The binder covered a largely helical surface on a nucleotidyltransferase domain-containing protein from Eubacteriales, where a run of acidic side chains lay beside a hydrophobic patch. All structures and binding outcomes described here were predicted by computation, not measured.

Target sequence: MELRTEEWMKVYHKLAEQLKMIYQDHLKAVILYGSAARGTATEDSDIDIMVLVDLSPDRLKDYEEKLCEVSTDFALEYFKVFSIVDISYQEYEEWKHILPFYQNVSREGVTLYAA

Starting sequence of the 94-residue minibinder: SPGNLSKEEVIKKFEEILAFVEEKEKKGESLSDRDVAGILAVLREAQQTDDANAKEVAIILEREIAPMARLSPGFLTVRKVIYIVRYAIKKAKE

Backbone model:
Amino acid sequence: MELRTEEWMKVYHKLAEQLKMIYQDHLKAVILYGSAARGTATEDSDIDIMVLVDLSPDRLKDYEEKLCEVSTDFALEYFKVFSIVDISYQEYEEWKHILPFYQNVSREGVTLYAA
Amino acid sequence: SPGNLSKEEVIKKFEEILAFVEEKEKKGESLSDRDVAGILAVLREAQQTDDANAKEVAIILEREIAPMARLSPGFLTVRKVIYIVRYAIKKAKE
């Protein structure tokens, strides 16, 4: 299945809606990053999603199964791997100016949802 | 023939992978590079089916697991593999 950029943005916002159902009031942000956010994605590229959640890191595991199910559902529907990583919001805010990975997401990311 | 697995045979292969990974979890063990290679080989065999849904599930499952061979066990845990495979079995049965 080949989608245009505008159609992919609708898919990303649909994903954000599912993530809001999972994390509810804990959800702080959903950010597209990587090659899709840079506009350099190919047919073989994964869709990279960072999810910022107002939970301590040890609480994130409670959502792991549901997150895997959403990722797999989207992969089966759009025939692309959705690489979704959940991060403690407080940890991201603390380290986003220091850690290279968080710096790259902050610089290049496309915000799909923000509380 | 080996190139024309039924839907049920594909699901059985997924169930074999699940049982293998669940035994690793029970023992407190991680997946070695050889374990991951074995899982990927089974998934490639599972793709040799005329059932479109089962084939798509097998392909996506391989793509989700293949990065483990490159990233080391710390990124994708035995628990995550169990969740992904269980859900894949459910989706293949639909």

The binder's third helix lay against target T72 and the nonpolar A75, L76, F79 and V81. Its fourth helix covered target C68 and the acidic E64, E65, E69 and D73. Each trial altered the working design, the best-ranked binder up to that point, and was compared with it.

## Trial 1: R79→H

Binder R79, in the fourth helix, formed a salt bridge with target E64. Replacing it with histidine greatly worsened predicted binding, and no reliable pose emerged. Histidine is shorter and mostly uncharged, so it probably could not sustain the ion pair.

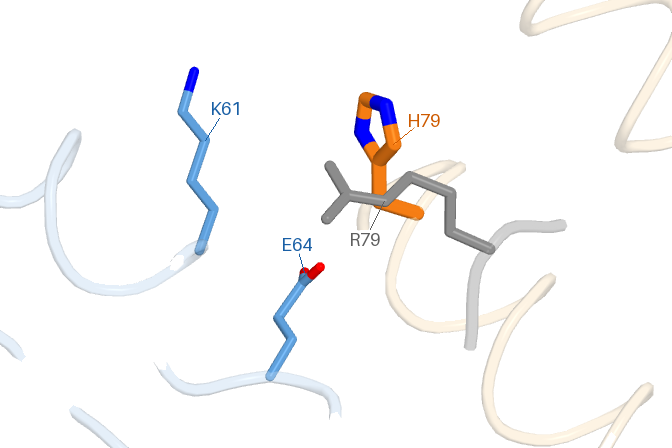
R79→H near target K61 and E64, with the old side chain gray, the new one orange and target residues blue. The close-ups each come from a single predicted structure, whose polar contacts are dashed; some don't hold up in repeat predictions, and the text doesn't count them.

## Trial 2: A58→V

Binder A58, in the third helix, had no consistent contact with the target. Predicted binding by the A58→V variant trailed far behind that of the working design, and its placement was uncertain. The contacts offered no explanation, although a branched side chain may have disturbed the binder's own packing.

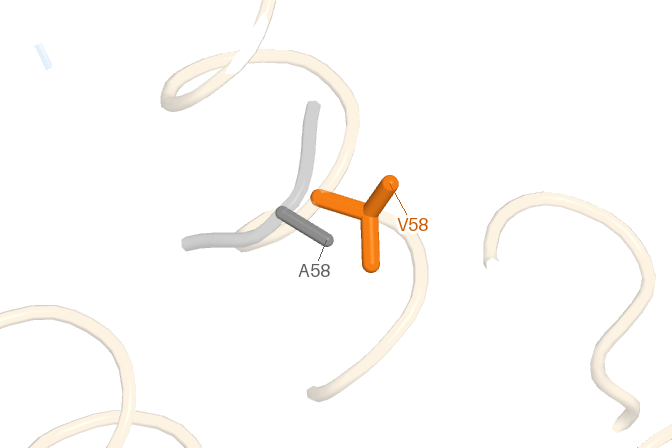
A58→V, with no target residue near enough to be drawn.

## Trial 3: T77→R + K80→D

Binder loop residue T77 grazed target E64, while K80, in the fourth helix, rested against it. With T77→R + K80→D on the binder, computed binding was sharply down, and the complex was poorly defined. An aspartate facing target E64 could have been repelled, but neither change was tested alone.

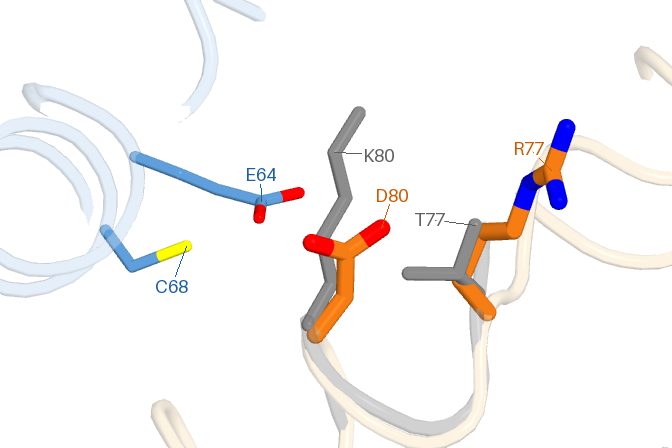
T77→R + K80→D overlaid on the working design's pose, beside target E64 and C68.

## Trial 4: V57→E

Binder V57, in the third helix, lay against target L76. The V57→E variant's predicted affinity decreased steeply, and it found no dependable position on the target. Setting a carboxylate against leucine in place of a nonpolar group was probably unfavorable.

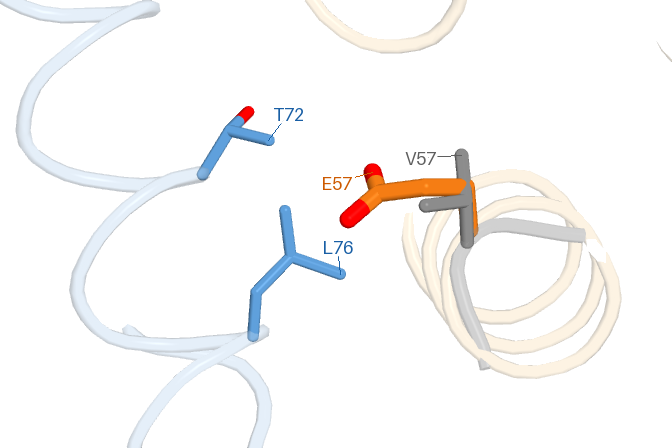
V57→E overlaid on the working design's pose, near target T72 and L76.

## Trial 5: R63→L + K91→P

Binder R63, in the third helix, touched target V81. Binder K91, in the fourth, formed a salt bridge with target D73 and leaned on L76. Modelled binding under R63→L + K91→P was severely impaired, leaving no clear pose. Proline removes the charge and can distort a helix, though the leucine may also have contributed.

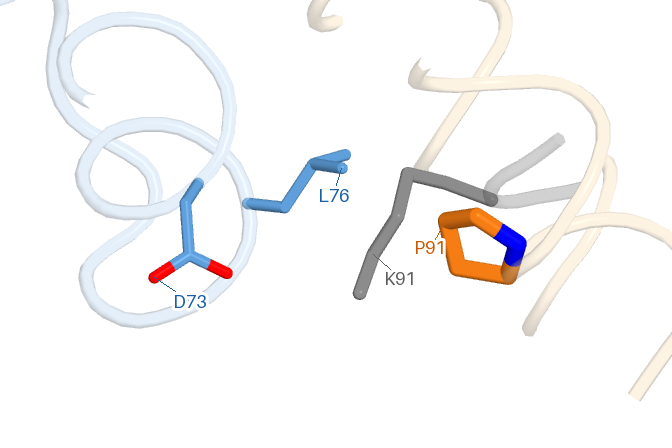
K91→P beside target D73 and L76.

## Trial 6: V21→A + Y83→F

Binder V21, in the first helix, made no lasting target contact, whereas Y83, in the fourth, lay across target E64, E65 and C68. Together, V21→A + Y83→F worsened predicted binding. F83 kept the same neighbors, and binder E64 gained a hydrogen bond to target S71, so the contacts did not explain the decline. The missing hydroxyl or looser packing within the binder could have been responsible.

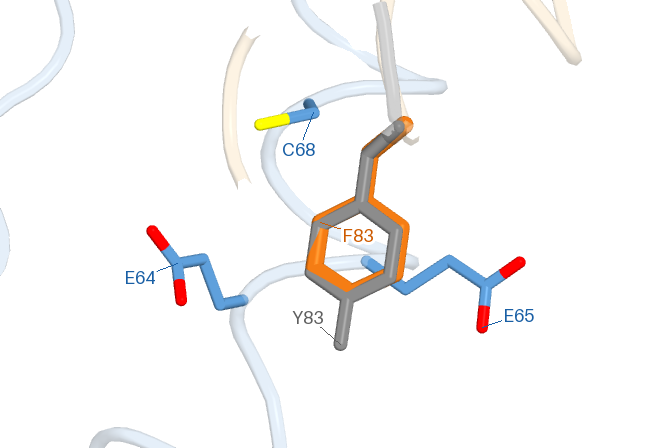
Y83→F against target E64, E65 and C68.

## Trial 7: I60→L + R79→Q

Binder I60, in the third helix, nestled among target A75, L76 and F79, while binder R79 paired with target E64. Computed binding by the I60→L + R79→Q variant fell far short of the working design's, with no trustworthy arrangement. Loss of the charge was a plausible cause, as in trial 1, but leucine's different shape could also have mattered.

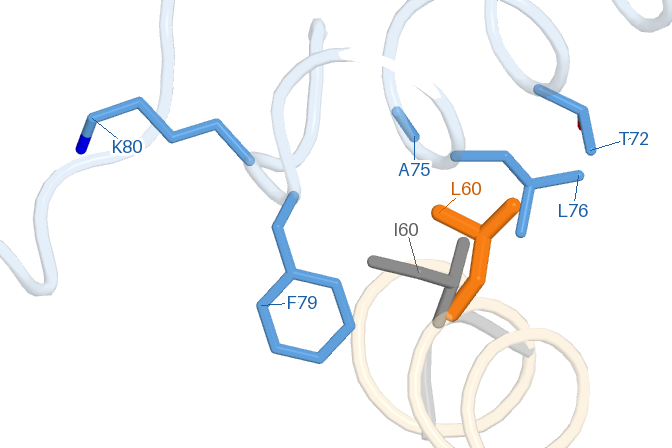
I60→L overlaid on the working design's pose, near target A75, L76 and F79.

## Trial 8: K80→G + K91→E

Binder K80 contacted target E64, and binder K91 contacted target D73 and L76. With K80→G + K91→E, predicted binding was far lower, and the binder could not be placed reliably. Losing both positive charges opposite an acidic surface was probably costly, and glycine may have loosened the helix.

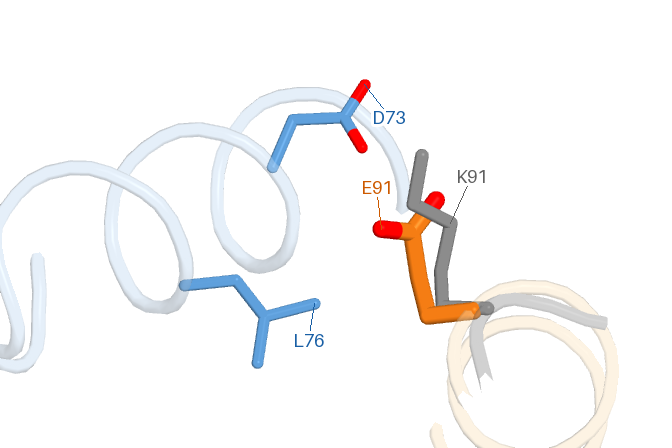
K91→E overlaid on the working design's pose, beside target D73 and L76.

## Trial 9: K91→W

Here binder K91, the partner of target D73 and L76, was changed alone. The K91→W variant's expected affinity decreased greatly, and its pose was unresolved. Tryptophan offers a broad nonpolar face, but that apparently could not make up for the lost salt bridge or the added bulk.

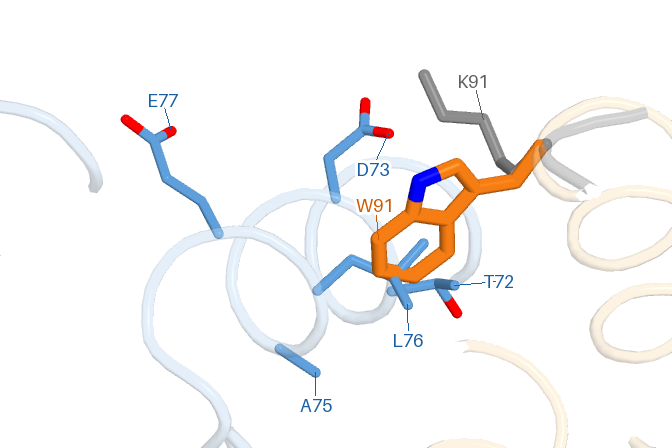
K91→W overlaid on the working design's pose, near target T72, D73 and L76.

## Trial 10: V57→K + K91→R

Binder V57 and K91 both touched target L76, with K91 also bridging to target D73. Predicted binding under V57→K + K91→R was heavily impaired, and no convincing complex formed. Arginine preserved the positive charge, so a charged residue at binder position 57 was a likely culprit, as in trial 4. A poor fit of the arginine remained possible.

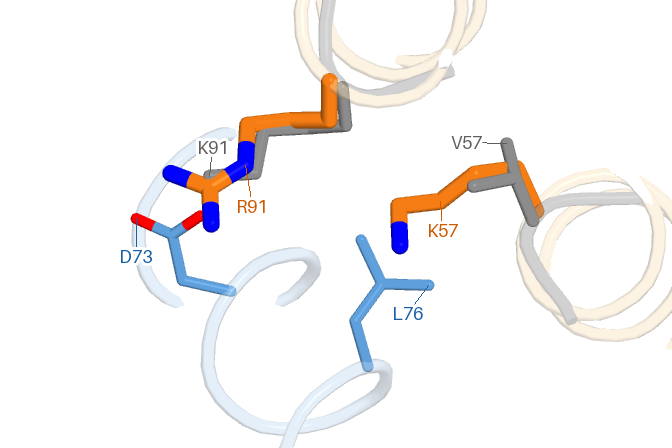
V57→K + K91→R overlaid on the working design's pose, beside target D73 and L76.

## Trial 11: Y83→G

The ring of binder Y83 covered target E64, E65 and C68. Removing it through Y83→G made modelled binding much worse. G83 only brushed target C68, suggesting that the lost packing mattered, perhaps along with glycine's tendency to destabilize helices.

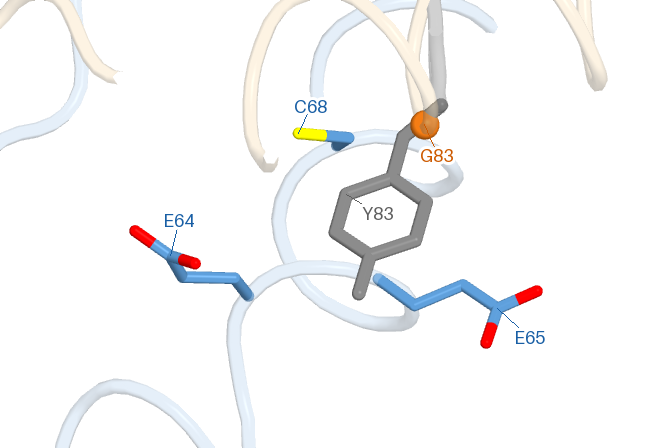
Y83→G opposite target E64, E65 and C68.

## Trial 12: R63→N + Y83→G

Binder R63 met target V81, and binder Y83 spanned target E64, E65 and C68. Predicted binding by the R63→N + Y83→G variant lagged far behind the working design's, and its contacts could not be assigned. Y83→G had caused a large drop by itself, so little could be inferred about the asparagine.

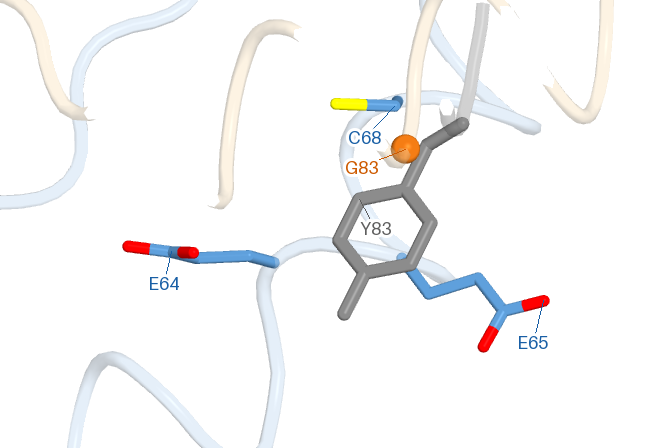
Y83→G in the paired variant, with target E64, E65 and C68.

## Trial 13: D51→L + S72→P

Binder D51 and S72 sat in loops, and neither engaged the target consistently. With D51→L + S72→P, computed binding was down against the working design. The replacements made no steady contacts either, leaving the result unexplained, though altered loop geometry was one possibility.

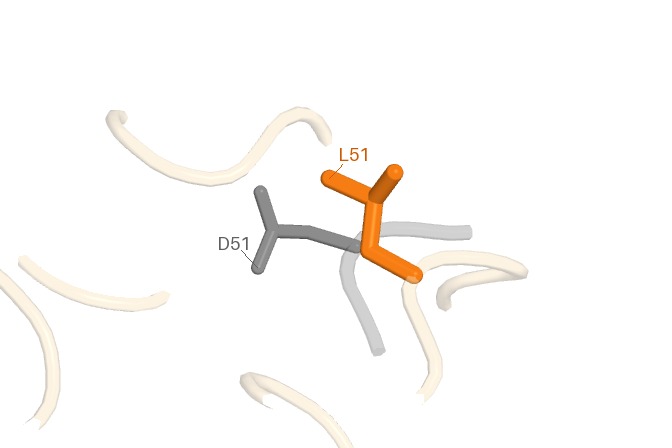
D51→L, with no target residue within drawing range.

## Trial 14: R63→D + R79→N

Binder R63 rested on target V81, and binder R79 formed an ion pair with target E64. The R63→D + R79→N variant's predicted affinity decreased sharply, with no settled pose. Both changes made the binder more negative, which probably suited this acidic site poorly.

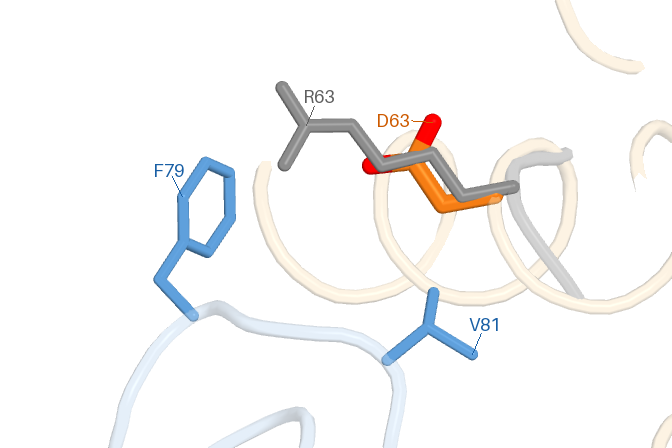
R63→D overlaid on the working design's pose, near target F79 and V81.

## Trial 15: E56→W + R79→H

Binder E56, in the third helix, lay against target F79, while binder R79 bridged to target E64. Modelled binding under E56→W + R79→H was greatly impaired, and the binder's position was uncertain. The histidine alone had produced a large loss, so the effect of tryptophan remained unknown.

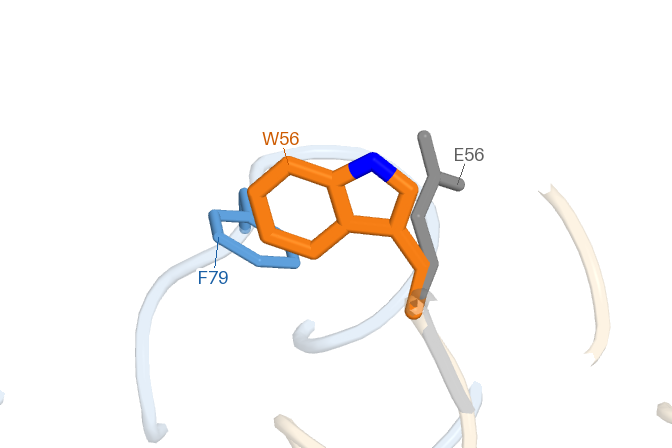
E56→W overlaid on the working design's pose, beside target F79.

## Trial 16: Y83→R

Binder Y83 sat over target C68 and the acidic E64 and E65. Exchanging it for arginine worsened predicted binding by a wide margin and gave no reliable pose. Despite the nearby acids, this position seemed to favor aromatic packing over a flexible, positive side chain.

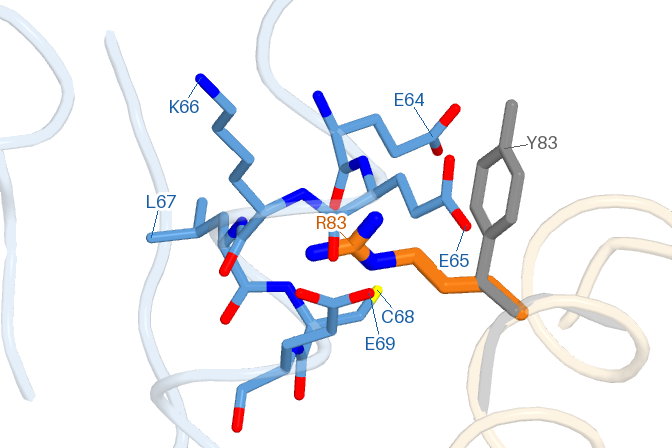
Y83→R overlaid on the working design's pose, near target E64, E65, C68 and E69.

## Trial 17: E56→K

The working design was still the starting sequence, in which binder E56 touched target F79. Predicted binding by the E56→K variant surpassed that of the working design, and the change was carried forward. K56 retained the contact with target F79, packed against L76 and hydrogen-bonded to the L76 backbone. Lysine probably fitted because its carbon chain can lie on nonpolar groups while its amine donates a hydrogen bond. The charge reversal may also have suited the acidic surface.

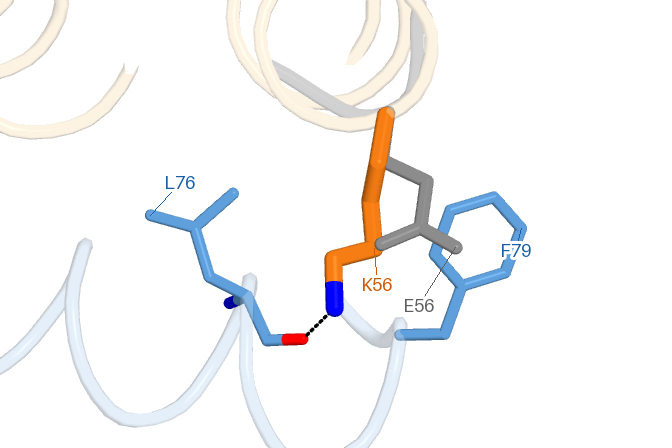
E56→K beside target L76 and F79.

## Trial 18: P67→S + I84→T

Binder P67, in the third helix, had no persistent target contact, and I84, in the fourth, pressed on target C68. With P67→S + I84→T added to the K56 design, predicted binding was up by a large margin, and both changes were kept.

S67 hydrogen-bonded to target loop residue D46, while T84 only skimmed target C68 and T72. Binder E64 gained hydrogen bonds to target S71 and the T72 backbone, plus contact with V81, and binder V57 eased away from target L76. Replacing proline may have relaxed the helix as well as supplying a hydroxyl, but the effects of the two changes could not be separated.

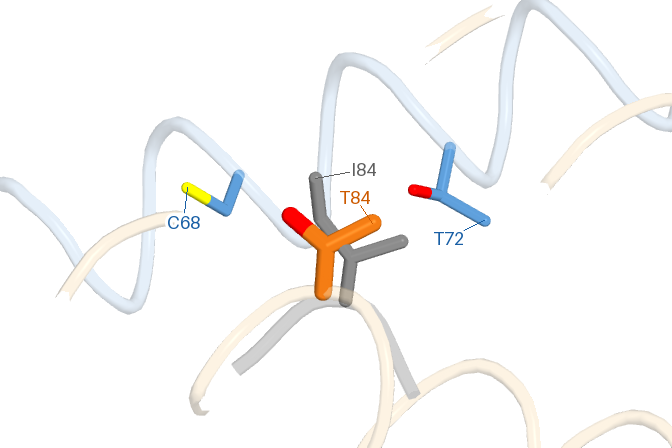
I84→T near target C68 and T72.

## Trial 19: V57→W

In the working design, now carrying K56, S67 and T84, binder V57 made only glancing contact with target L76. The V57→W variant's predicted affinity decreased, and the change was dropped. W57 did pack against target L76, but binder K80 and K91 lost their salt bridges to target E64 and D73, respectively, and binder R79 lost a hydrogen bond to the backbone of target K61. The bulky ring may have shifted the fourth helix away from its partners.

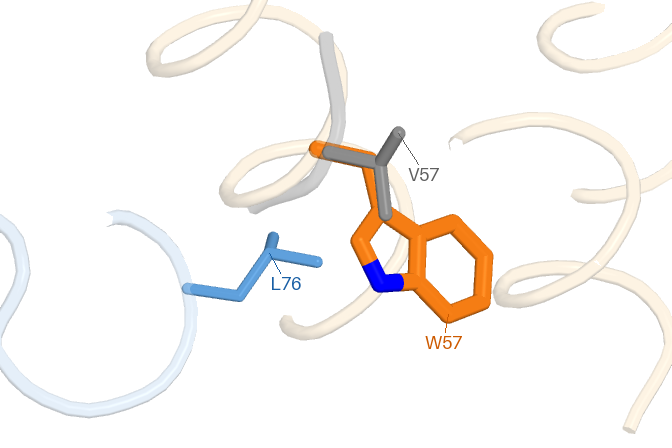
V57→W beside target L76.

## The final design

The best design overall carried E56→K + P67→S + I84→T. Its predicted binding was far better than that of the start, and its interface was modelled with confidence.

Final sequence: SPGNLSKEEVIKKFEEILAFVEEKEKKGESLSDRDVAGILAVLREAQQTDDANAKKVAIILEREIASMARLSPGFLTVRKVIYTVRYAIKKAKE

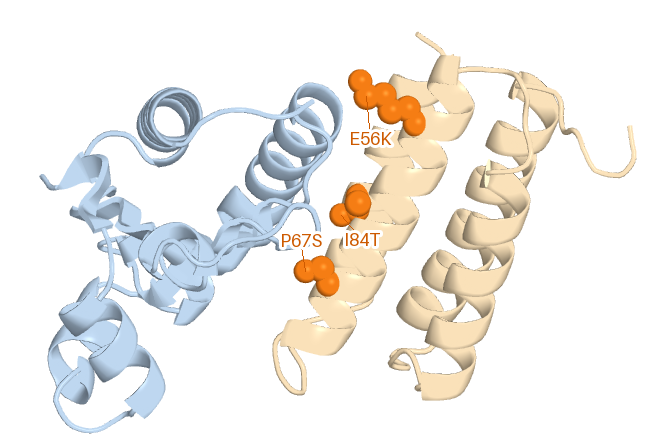
The whole final complex, with the target pale blue, the binder pale orange and side chains that differ from the start as orange spheres.

Along the binder's fourth helix, the predictions favored long, positive side chains opposite the target's acids: R79 and K80 at target E64, and K91 at target D73. Between them, they favored an aromatic ring at position 83, with tyrosine ranking best. Binder Y87, never varied, covered target E69 and T72 and hydrogen-bonded to D73, while binder F75, in the preceding loop, touched target V85.

Along the third helix, the favored arrangement placed binder I59 and I60 on the hydrophobic patch around target F79, with lysine at position 56 reaching the backbone of target L76. Binder E64 supplied hydrogen bonds to target S71 and T72, and binder S67 reached target D46, although that serine was assessed only alongside T84.

The predictions argued against removing the fourth helix's positive charges, putting glycine or arginine at binder position 83, replacing A58 with valine, or introducing charge or bulk at position 57. Overall, they favored moderately sized nonpolar side chains over the hydrophobic patch, and tyrosines flanked by positive charges along the target's acidic stretch.